Minibinder design against a putative inactive receptor kinase from Triticinae

The starting design is a 67-residue minibinder that lays its second strand along a short strand of a putative inactive receptor kinase from Triticinae and rests its second helix beside it. The target sequence may cover just one domain of the protein.

Target sequence: MADDTKSLILFLLLSSSSLCFGSESDILCLRSLQQSVIDPNSVLKSSWIFEYPREGYICPFIGVECWHPNENRVLSVHLHNLGLQGTFPQGLQHCSSMTHLDLSNNNFSGPIPDISWLNPYLTYLDLSYNNFSGEIPESIVNLEYLNVLNLQHN

Starting design: SAAETKRELAEVAARLGMQAIFPGEPPIEVPGGLPIRNPAEIIVDDSQLEDLLRLFSKKLRAKEAAQ

Modelled complex:
């Protein structure tokens, strides 16, 4: 009985450790994004509530899609037409499994940064209809798995 | 000219397996057609042409040198 209980506790601790490690990065990604953007319509403020009732609690957030609904692992960030402002949200560097990023039709400004820190397996990048300026960084053309790159109207 | 730059970008993109899309304009045909079905799409306007042509031409030269 005691040996079985110790094995179960060790298994649960190891499992919890793995989940917390992976989950914390994606939570940091979204928290940092929310903190860095200007959200005049309070869309992210209303939806992105960082209370931890269960694993996967970020997946119902507006604009967020997860790989699995019970796991805090972001597949997509789709923040189209939300009135967001500010510069490119660099907290996205912490979304290491994200394959779709859509920031289109907002009021983002400033340069598109060196984005070599994005998941190299990104397949969709839409930055269109914003006010991004400056030179296009070389790192953007090195996203070798892109199916869509949309930079129009900036 | 912008028209010549668009043609050059379309050709470089096609050799990299991509299709350059210029919104509101018909597709630019490239010599020999596109190399693959359902190529990656690069949607751009006139303000980005010179930067993208420079970057993708550099990438194409590096790819060809590695062969």
């Amino acid at each position: 009985m005691a040996d079985d209980t110790k094995s179960l506790i060790l298994f649960l601790l190891l499992s919890s450790s793995s989940l917390c490690f992976g989950s914390e990065s994606d939570i940091l990604c979204l928290r940092s994004l929310q903190q860095s953007v200007i959200d005049p319509n309070s869309v992210l403020k209303s939806s992105w509530i960082f209370e931890y009732p269960r694993e996967g609690y970020i997946c119902p957030f507006i604009g967020v899609e997860c790989w699995h609904p019970n796991e805090n692992r972001v597949l997509s960030v789709h923040l189209h037409n939300l009135g967001l402002q500010g510069t490119f949200p660099q907290g996205l560097q912490h979304c290491s499994s994200m394959t779709h990023l859509d920031l289109s039709n907002n009021n983002f400004s400033g340069p598109i940064p060196d984005i070599s820190w994005l998941n190299p397996y990104l397949t969709y990048l839409d930055l269109s209809y914003n006010n991004f300026s400056g030179e296009i960084p070389e790192s953007i053309v090195n996203l070798e798995y892109l199916n869509v790159l949309n930079l129009q109207h900036n | 000219s912008a028209a010549e730059t668009k043609r050059e970008l379309a050709e470089v993109a096609a050799r990299l397996g991509m299709q350059a899309i210029f919104p509101g304009e018909p597709p630019i045909e490239v010599p020999g057609g596109l190399p693959i079905r359902n190529p990656a799409e690069i949607i751009v306007d006139d303000s980005q042409l010179e930067d993208l042509l420079r970057l993708f031409s550099k990438k194409l030269r590096a790819k060809e040198a590695a062969q």

Binder E41 and I43 pair backbone to backbone with target N147, L149, L151 and Q152, and in the following loop binder D45 hydrogen-bonds to the backbone of target H153. On the helix, binder Q48, D51, L52, L55 and F56 cover a patch around target I136 and V141, while binder K58 forms a salt bridge with target E138.

Every structure and effect described here comes from computer prediction, and none has been measured. Each variant is built on and compared with the reference, the best design up to that point, which is initially the starting design.

For the E41→Y/Q48→N variant, the predicted binding affinity declines. Binder Y41 keeps the strand pairing, which uses only its backbone. At the start of the helix, N48 still hydrogen-bonds to the backbone of target L151 but no longer lies against that residue, and binder I43 loses its backbone bond to target Q152. The shorter amide may fit this corner less well, though the tyrosine could also contribute.

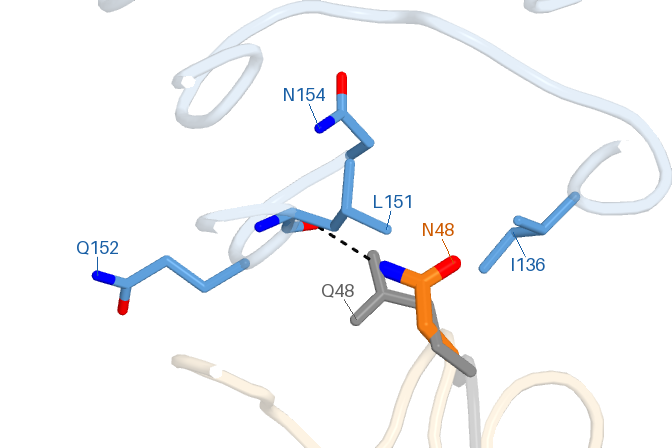
Binder Q48→N near target I136, L151 and Q152, with the old side chain in gray, the new one in orange and target residues in blue. Only one of the repeated predictions is pictured each time, with dashes for its possible hydrogen bonds; the discussion ignores those that don't recur across predictions.

P23→Y/I42→Y/I43→Q/D45→Y is predicted to be a much looser binder than the reference, and it has no reliable placement on the target. In the reference, binder P23 touches target Q152, I42 meets target L149, and I43 lies against target N150 and Q152. Adding three bulky rings and a polar amide around the paired strand plausibly disrupts its fit.

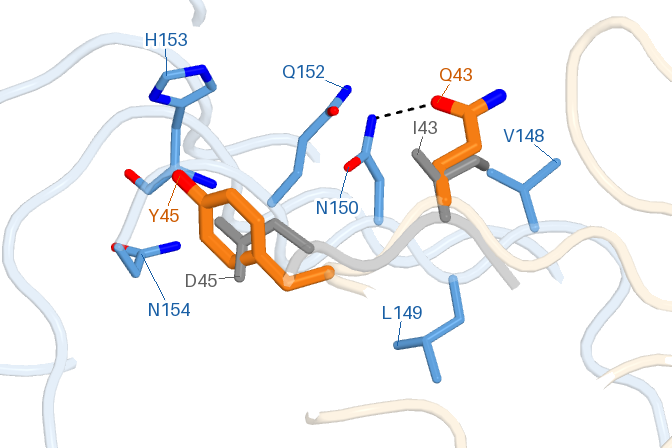
Binder I43→Q and D45→Y beside target N150, Q152 and H153.

With I43→V/D45→H in place, the target is predicted to be engaged far worse, and the binding mode becomes uncertain. Valine suits a strand but offers less surface to target N150 and Q152. Histidine replaces the small carboxylate at the binder position that bonds to the backbone of target H153. Either change could be responsible.

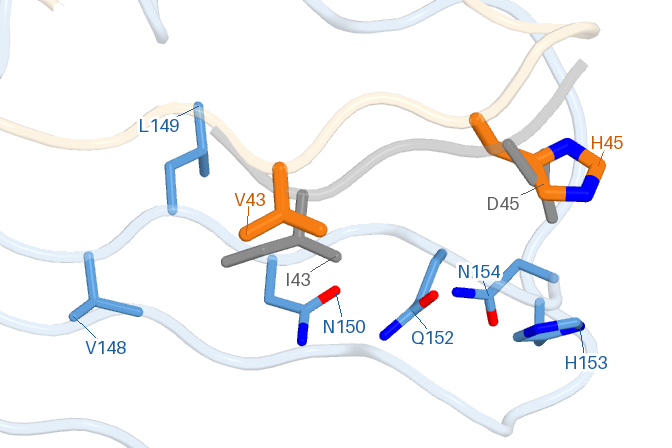
Binder I43→V and D45→H near target N150, Q152 and H153.

For this binder, E41→Q/I42→Q/D51→L/L52→V greatly hinders predicted binding, leaving no dependable model of the complex. Glutamine makes binder position 42 polar where it faced target L149, and valine shortens the side chain at 52 that reached target I136. Weaker hydrophobic contact is a possible cause, despite the leucine added at 51.

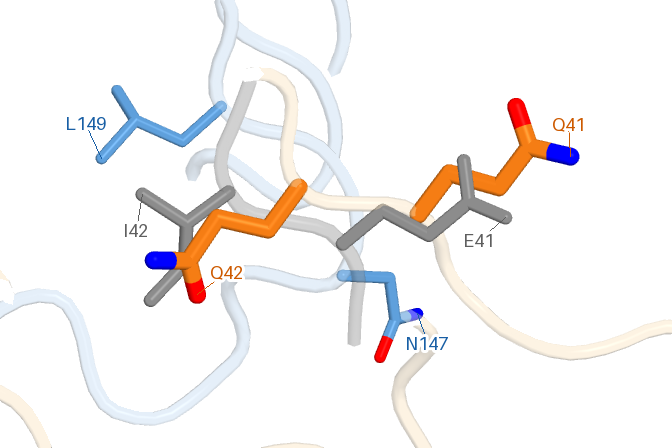
Binder E41→Q and I42→Q alongside target N147 and L149.

Modelled binding after V44→I/D45→E/Q48→E/L52→I moves sharply downward, and the binder's position is unresolved. The changes look conservative but cluster where the strand turns into the helix. Glutamate lengthens binder residue 45, and at 48 it removes the amide that can donate a hydrogen bond to the backbone of target L151. This turn may have little tolerance for several adjustments at once.

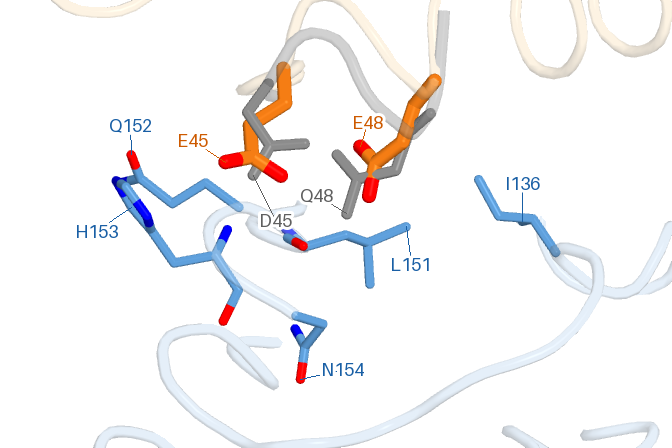
Binder Q48→E and D45→E near target I136, L151 and H153.

For P23→L/E41→D/L52→M/K58→M, the computed affinity falls steeply, with no trustworthy docked arrangement. Methionine at binder 58 cannot form the salt bridge with target E138, and aspartate at 41 is generally a poor strand former. The changes also alter the binder residues that touched target Q152 and I136, so no single cause stands out.

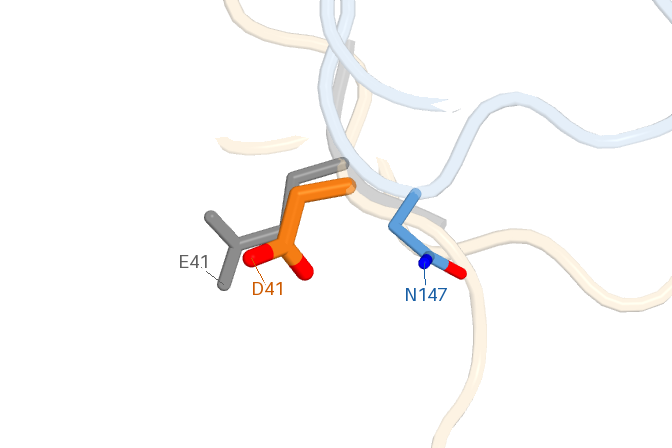
Binder E41→D next to target N147.

E11→D/N38→R/D51→S/L55→F gives a much looser binder in the prediction. Binder residues 11 and 38 make no lasting target contact before or after. S51 leaves target I136 to hydrogen-bond with target E135, and binder R54 gains a salt bridge to the same glutamate. F55 touches target E135 and E138 but gives up the leucine's contacts with I136 and V141. The new polar bonds apparently do not make up for uncovering the hydrophobic patch.

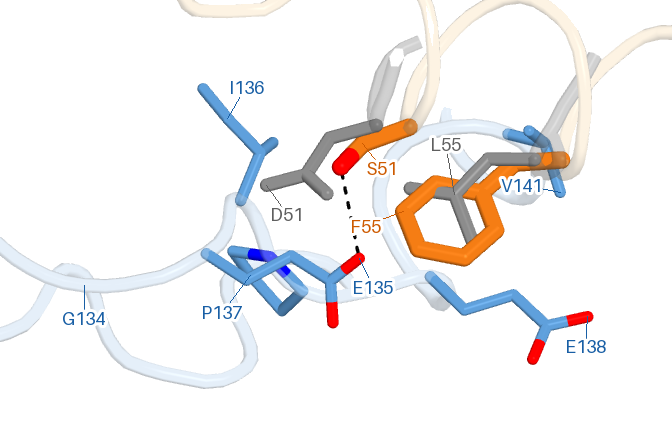
Binder L55→F and D51→S by target E135, I136, E138 and V141.

With I43→V/D45→V, predicted engagement of the target is far worse, and no clear binding mode emerges. A valine side chain at binder 45 cannot hydrogen-bond to the backbone of target H153. Since this variant shares V43 with the earlier histidine variant, it still does not separate the two positions.

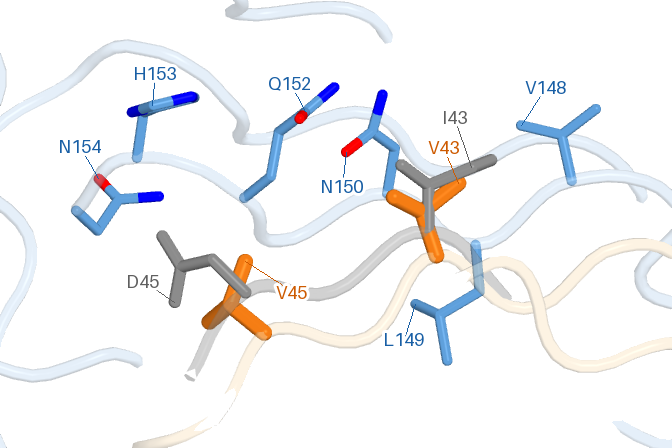
Binder I43→V and D45→V beside target N150, Q152 and H153.

A40→G/I43→T/D45→Y/K59→R is expected to hinder binding severely, and the model cannot place the binder with confidence. Glycine removes the methyl group that touched target N147 and may loosen the strand, while arginine replaces the lysine bonded to the backbone of target V141. Binder positions 43 and 45 again change together, to a smaller polar residue and a large ring.

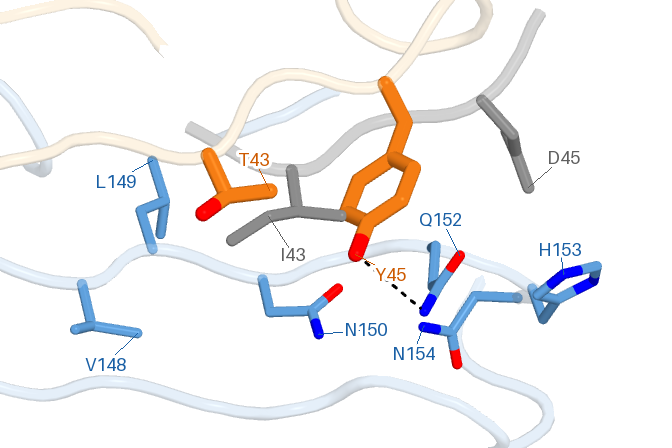
Binder I43→T and D45→Y near target N150, Q152 and H153.

Per the model, binding after I43→M/L55→Y moves strongly upward, and this variant becomes the reference. Binder M43 keeps the isoleucine's backbone bonds and its contacts with target N150 and Q152. Y55 gives up target V141 but stays on I136 and E138, reaches P137, and hydrogen-bonds to E135 and the backbone of I136. Tyrosine plausibly suits this spot because it offers a ring to the nonpolar surface and a hydroxyl to its polar rim. Binder N38 also gains hydrogen bonds to target L146 and N147, so the improvement cannot be assigned to one contact or one change.

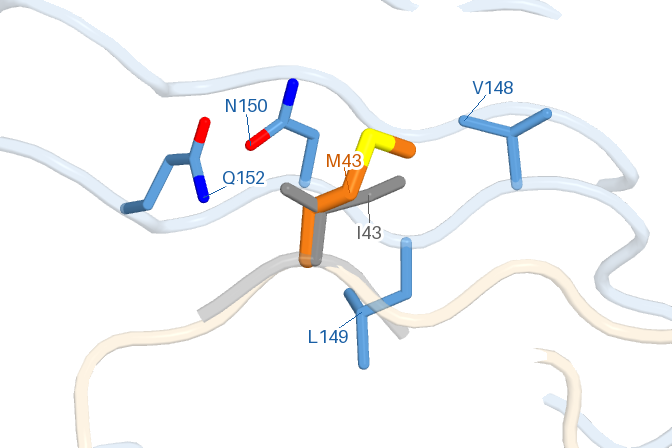
Binder I43→M against target L149, N150 and Q152.

For the V44→T/F56→Y variant, the predicted affinity declines steeply. Binder V44 rests against target L151 in the reference, whereas T44 only grazes target Q152. Y56 touches target V141 as the phenylalanine did, but binder N38 loses its hydrogen bonds to target L146 and N147. Both changes bring a hydroxyl to a nonpolar contact, which may be costly to bury.

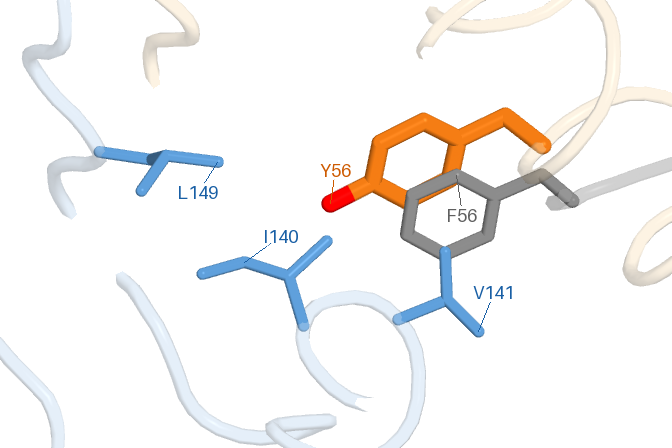
Binder F56→Y near target I140, V141 and L149.

E41→A/V44→A is predicted to bind about as tightly as the reference, which stays in place. Binder A41 keeps the backbone bonds to target N147 and L149, suggesting that the glutamate side chain is dispensable. A44 loses target L151 much as T44 did, so that lost contact alone is unlikely to explain the previous drop.

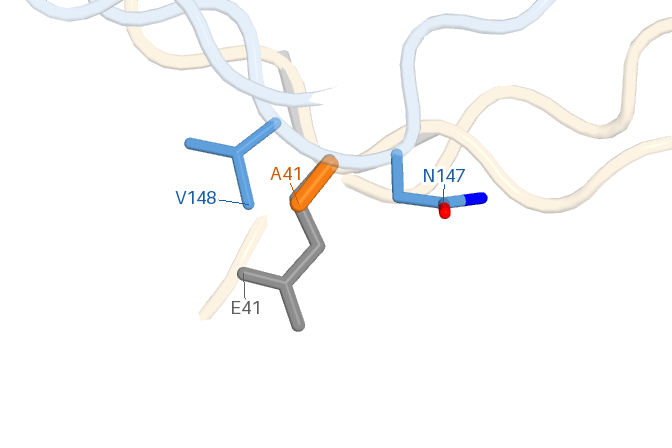
Binder E41→A beside target N147 and V148.

With N38→R/E41→D/M43→F/F56→L in place, the target is engaged far worse in the model. Binder D41, F43 and L56 keep their predecessors' contacts. Of the asparagine's interactions, R38 retains only the bond to the backbone of target E144. Binder P39 also loses its bond to target N147, and Y55 its bond to target E135. The start of the strand seems less well seated, though it is unclear which change causes this.

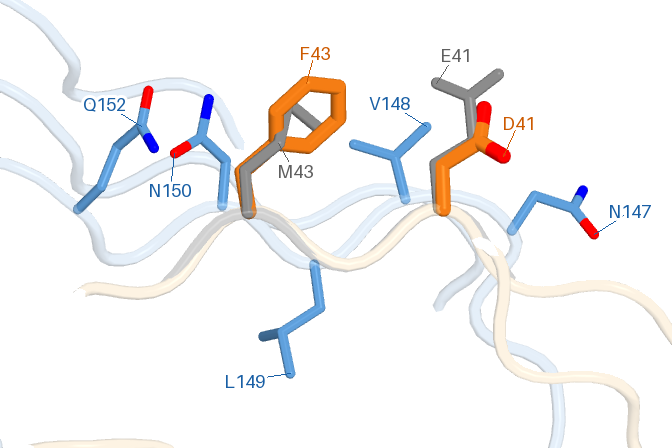
Binder M43→F and E41→D along target N147, L149, N150 and Q152.

D45→Y/F56→V strongly hinders predicted binding and leaves the binder without a settled position. Binder D45 had touched target Q152 and bonded to the backbone of H153, and F56 had covered target V141. With position 43 unchanged this time, suspicion of the change at 45 grows, although shrinking the ring at 56 could be damaging too.

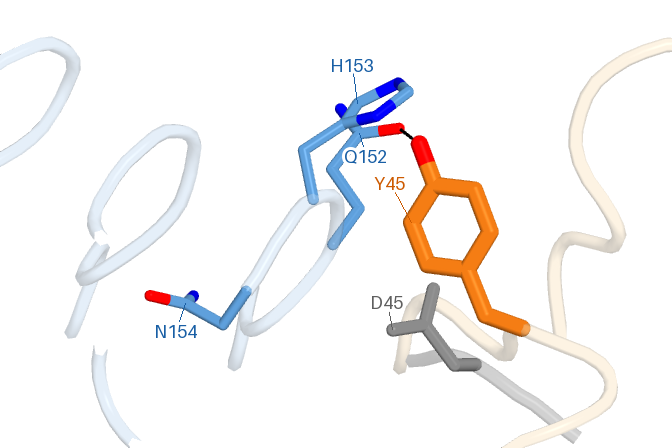
Binder D45→Y near target Q152, H153 and N154.

Computed binding after A40→M/Y55→L moves neither clearly up nor down, and the changes are not kept. Binder M40 rests on target L146, which the alanine only brushed. L55 touches target I136 and E138 without the tyrosine's hydrogen bonds, and binder Q48 loses its hold on target L151. A gain at 40 may offset these losses, or the tyrosine may matter less than its contacts suggest.

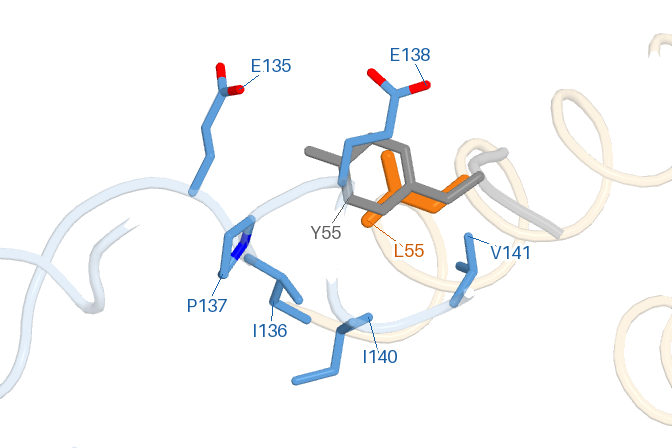
Binder Y55→L by target E135, I136, P137 and E138.

For D51→N/Y55→I, the predicted affinity holds roughly steady, and the reference is unchanged. Binder N51 removes a negative charge close to target E135 and takes up a hydrogen bond to the backbone of target I136. I55 lacks the tyrosine's polar bonds but covers target I136, E138 and V141. Binder Q48 shifts its backbone bond from target L151 to G134. The helix appears to have more than one comparable way to sit here.

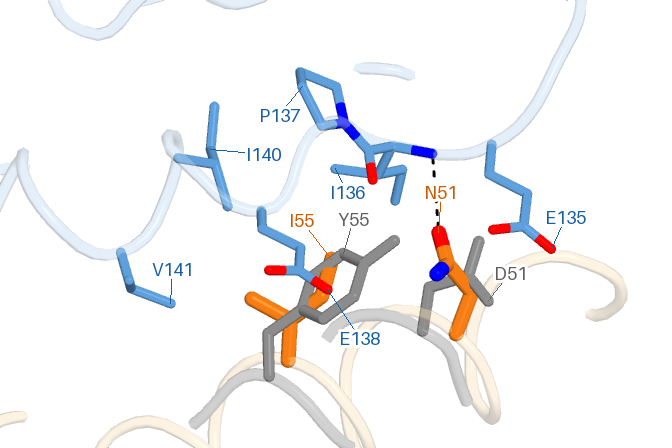
Binder Y55→I and D51→N near target E135, I136, E138 and V141.

M43→N/D51→S/F56→R/K58→R is a much looser binder by prediction, with no credible placement. Asparagine puts a short polar group in the binder strand opposite target N150 and Q152, and arginine at 56 brings a charge to hydrophobic target V141. These seem likelier causes than R58, which could in principle still pair with target E138.

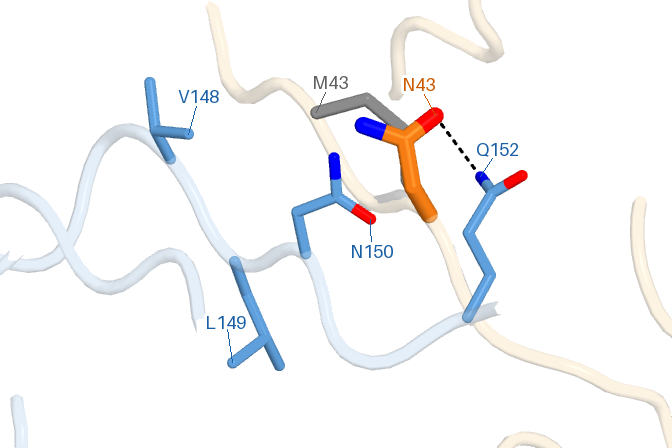
Binder M43→N beside target L149, N150 and Q152.

With N38→R/P39→K/A40→L/M43→I, the target is predicted to be engaged better, and this variant becomes the reference. Binder L40 lies against target L146, N147 and V148, filling out a contact that alanine scarcely made, and E41 now touches V148 too. R38 bonds to the backbones of target E144 and L146, K39 keeps the proline's backbone bond to target N147, and I43 matches the methionine's contacts. Fuller packing is a plausible source of the gain. R38 also appears in two much poorer variants, so any benefit from it likely depends on its neighbors.

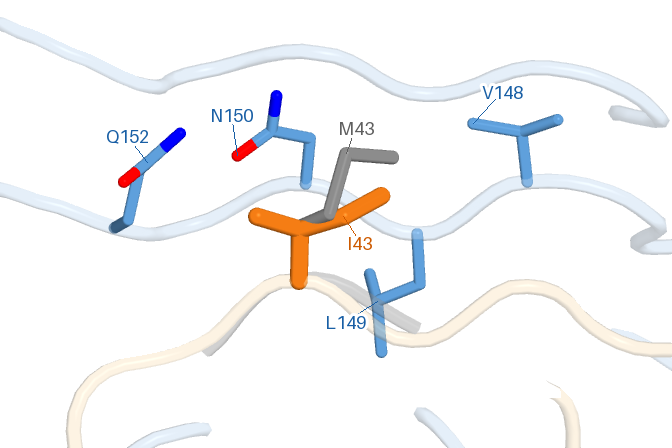
Binder M43→I against target L149, N150 and Q152.

The best design overall carries N38→R/P39→K/A40→L/L55→Y relative to the start, with position 43 back at isoleucine. It is predicted to bind far better than the starting design, through a confidently modelled interface.

Final design: SAAETKRELAEVAARLGMQAIFPGEPPIEVPGGLPIRRKLEIIVDDSQLEDLLRYFSKKLRAKEAAQ

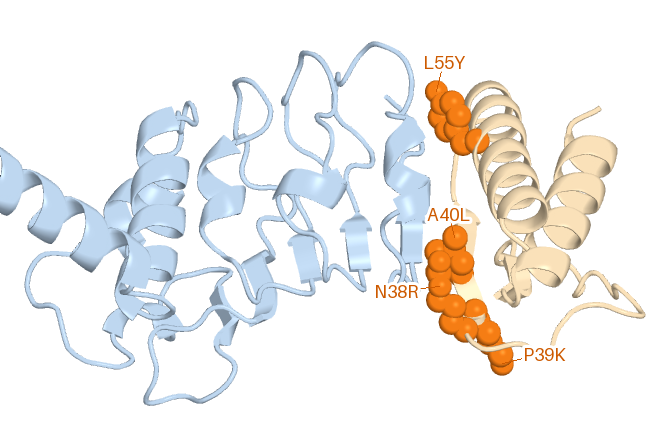
The whole final complex, with the target in pale blue, the binder in pale orange and side chains that differ from the start as orange spheres.

The predictions favor a binder whose strand, residues 38 to 43, hydrogen-bonds along the target from E144 to Q152. Position 41 contributes mainly backbone and tolerates alanine, while a larger aliphatic residue at 40 covers target L146 and, with leucine, V148. Isoleucine or methionine suits 43. In the loop, aspartate is favored at binder 45, next to target H153: every variant replacing it loses its placement, although each also carries other changes.

On the helix, the predictions favor hydrophobic cover for target I136 and V141, with leucine at binder 52, phenylalanine at 56, and tyrosine at 55, where leucine or isoleucine does comparably in suitable company. Glutamine at 48 and lysines at 58 and 59 supply the surrounding polar contacts, including the salt bridge to target E138. The changes to avoid, judging from variants with several at once, are small or polar residues at 43, aspartate at 41, replacements for D45, L52 or F56, and new polar contacts made at the expense of the hydrophobic patch.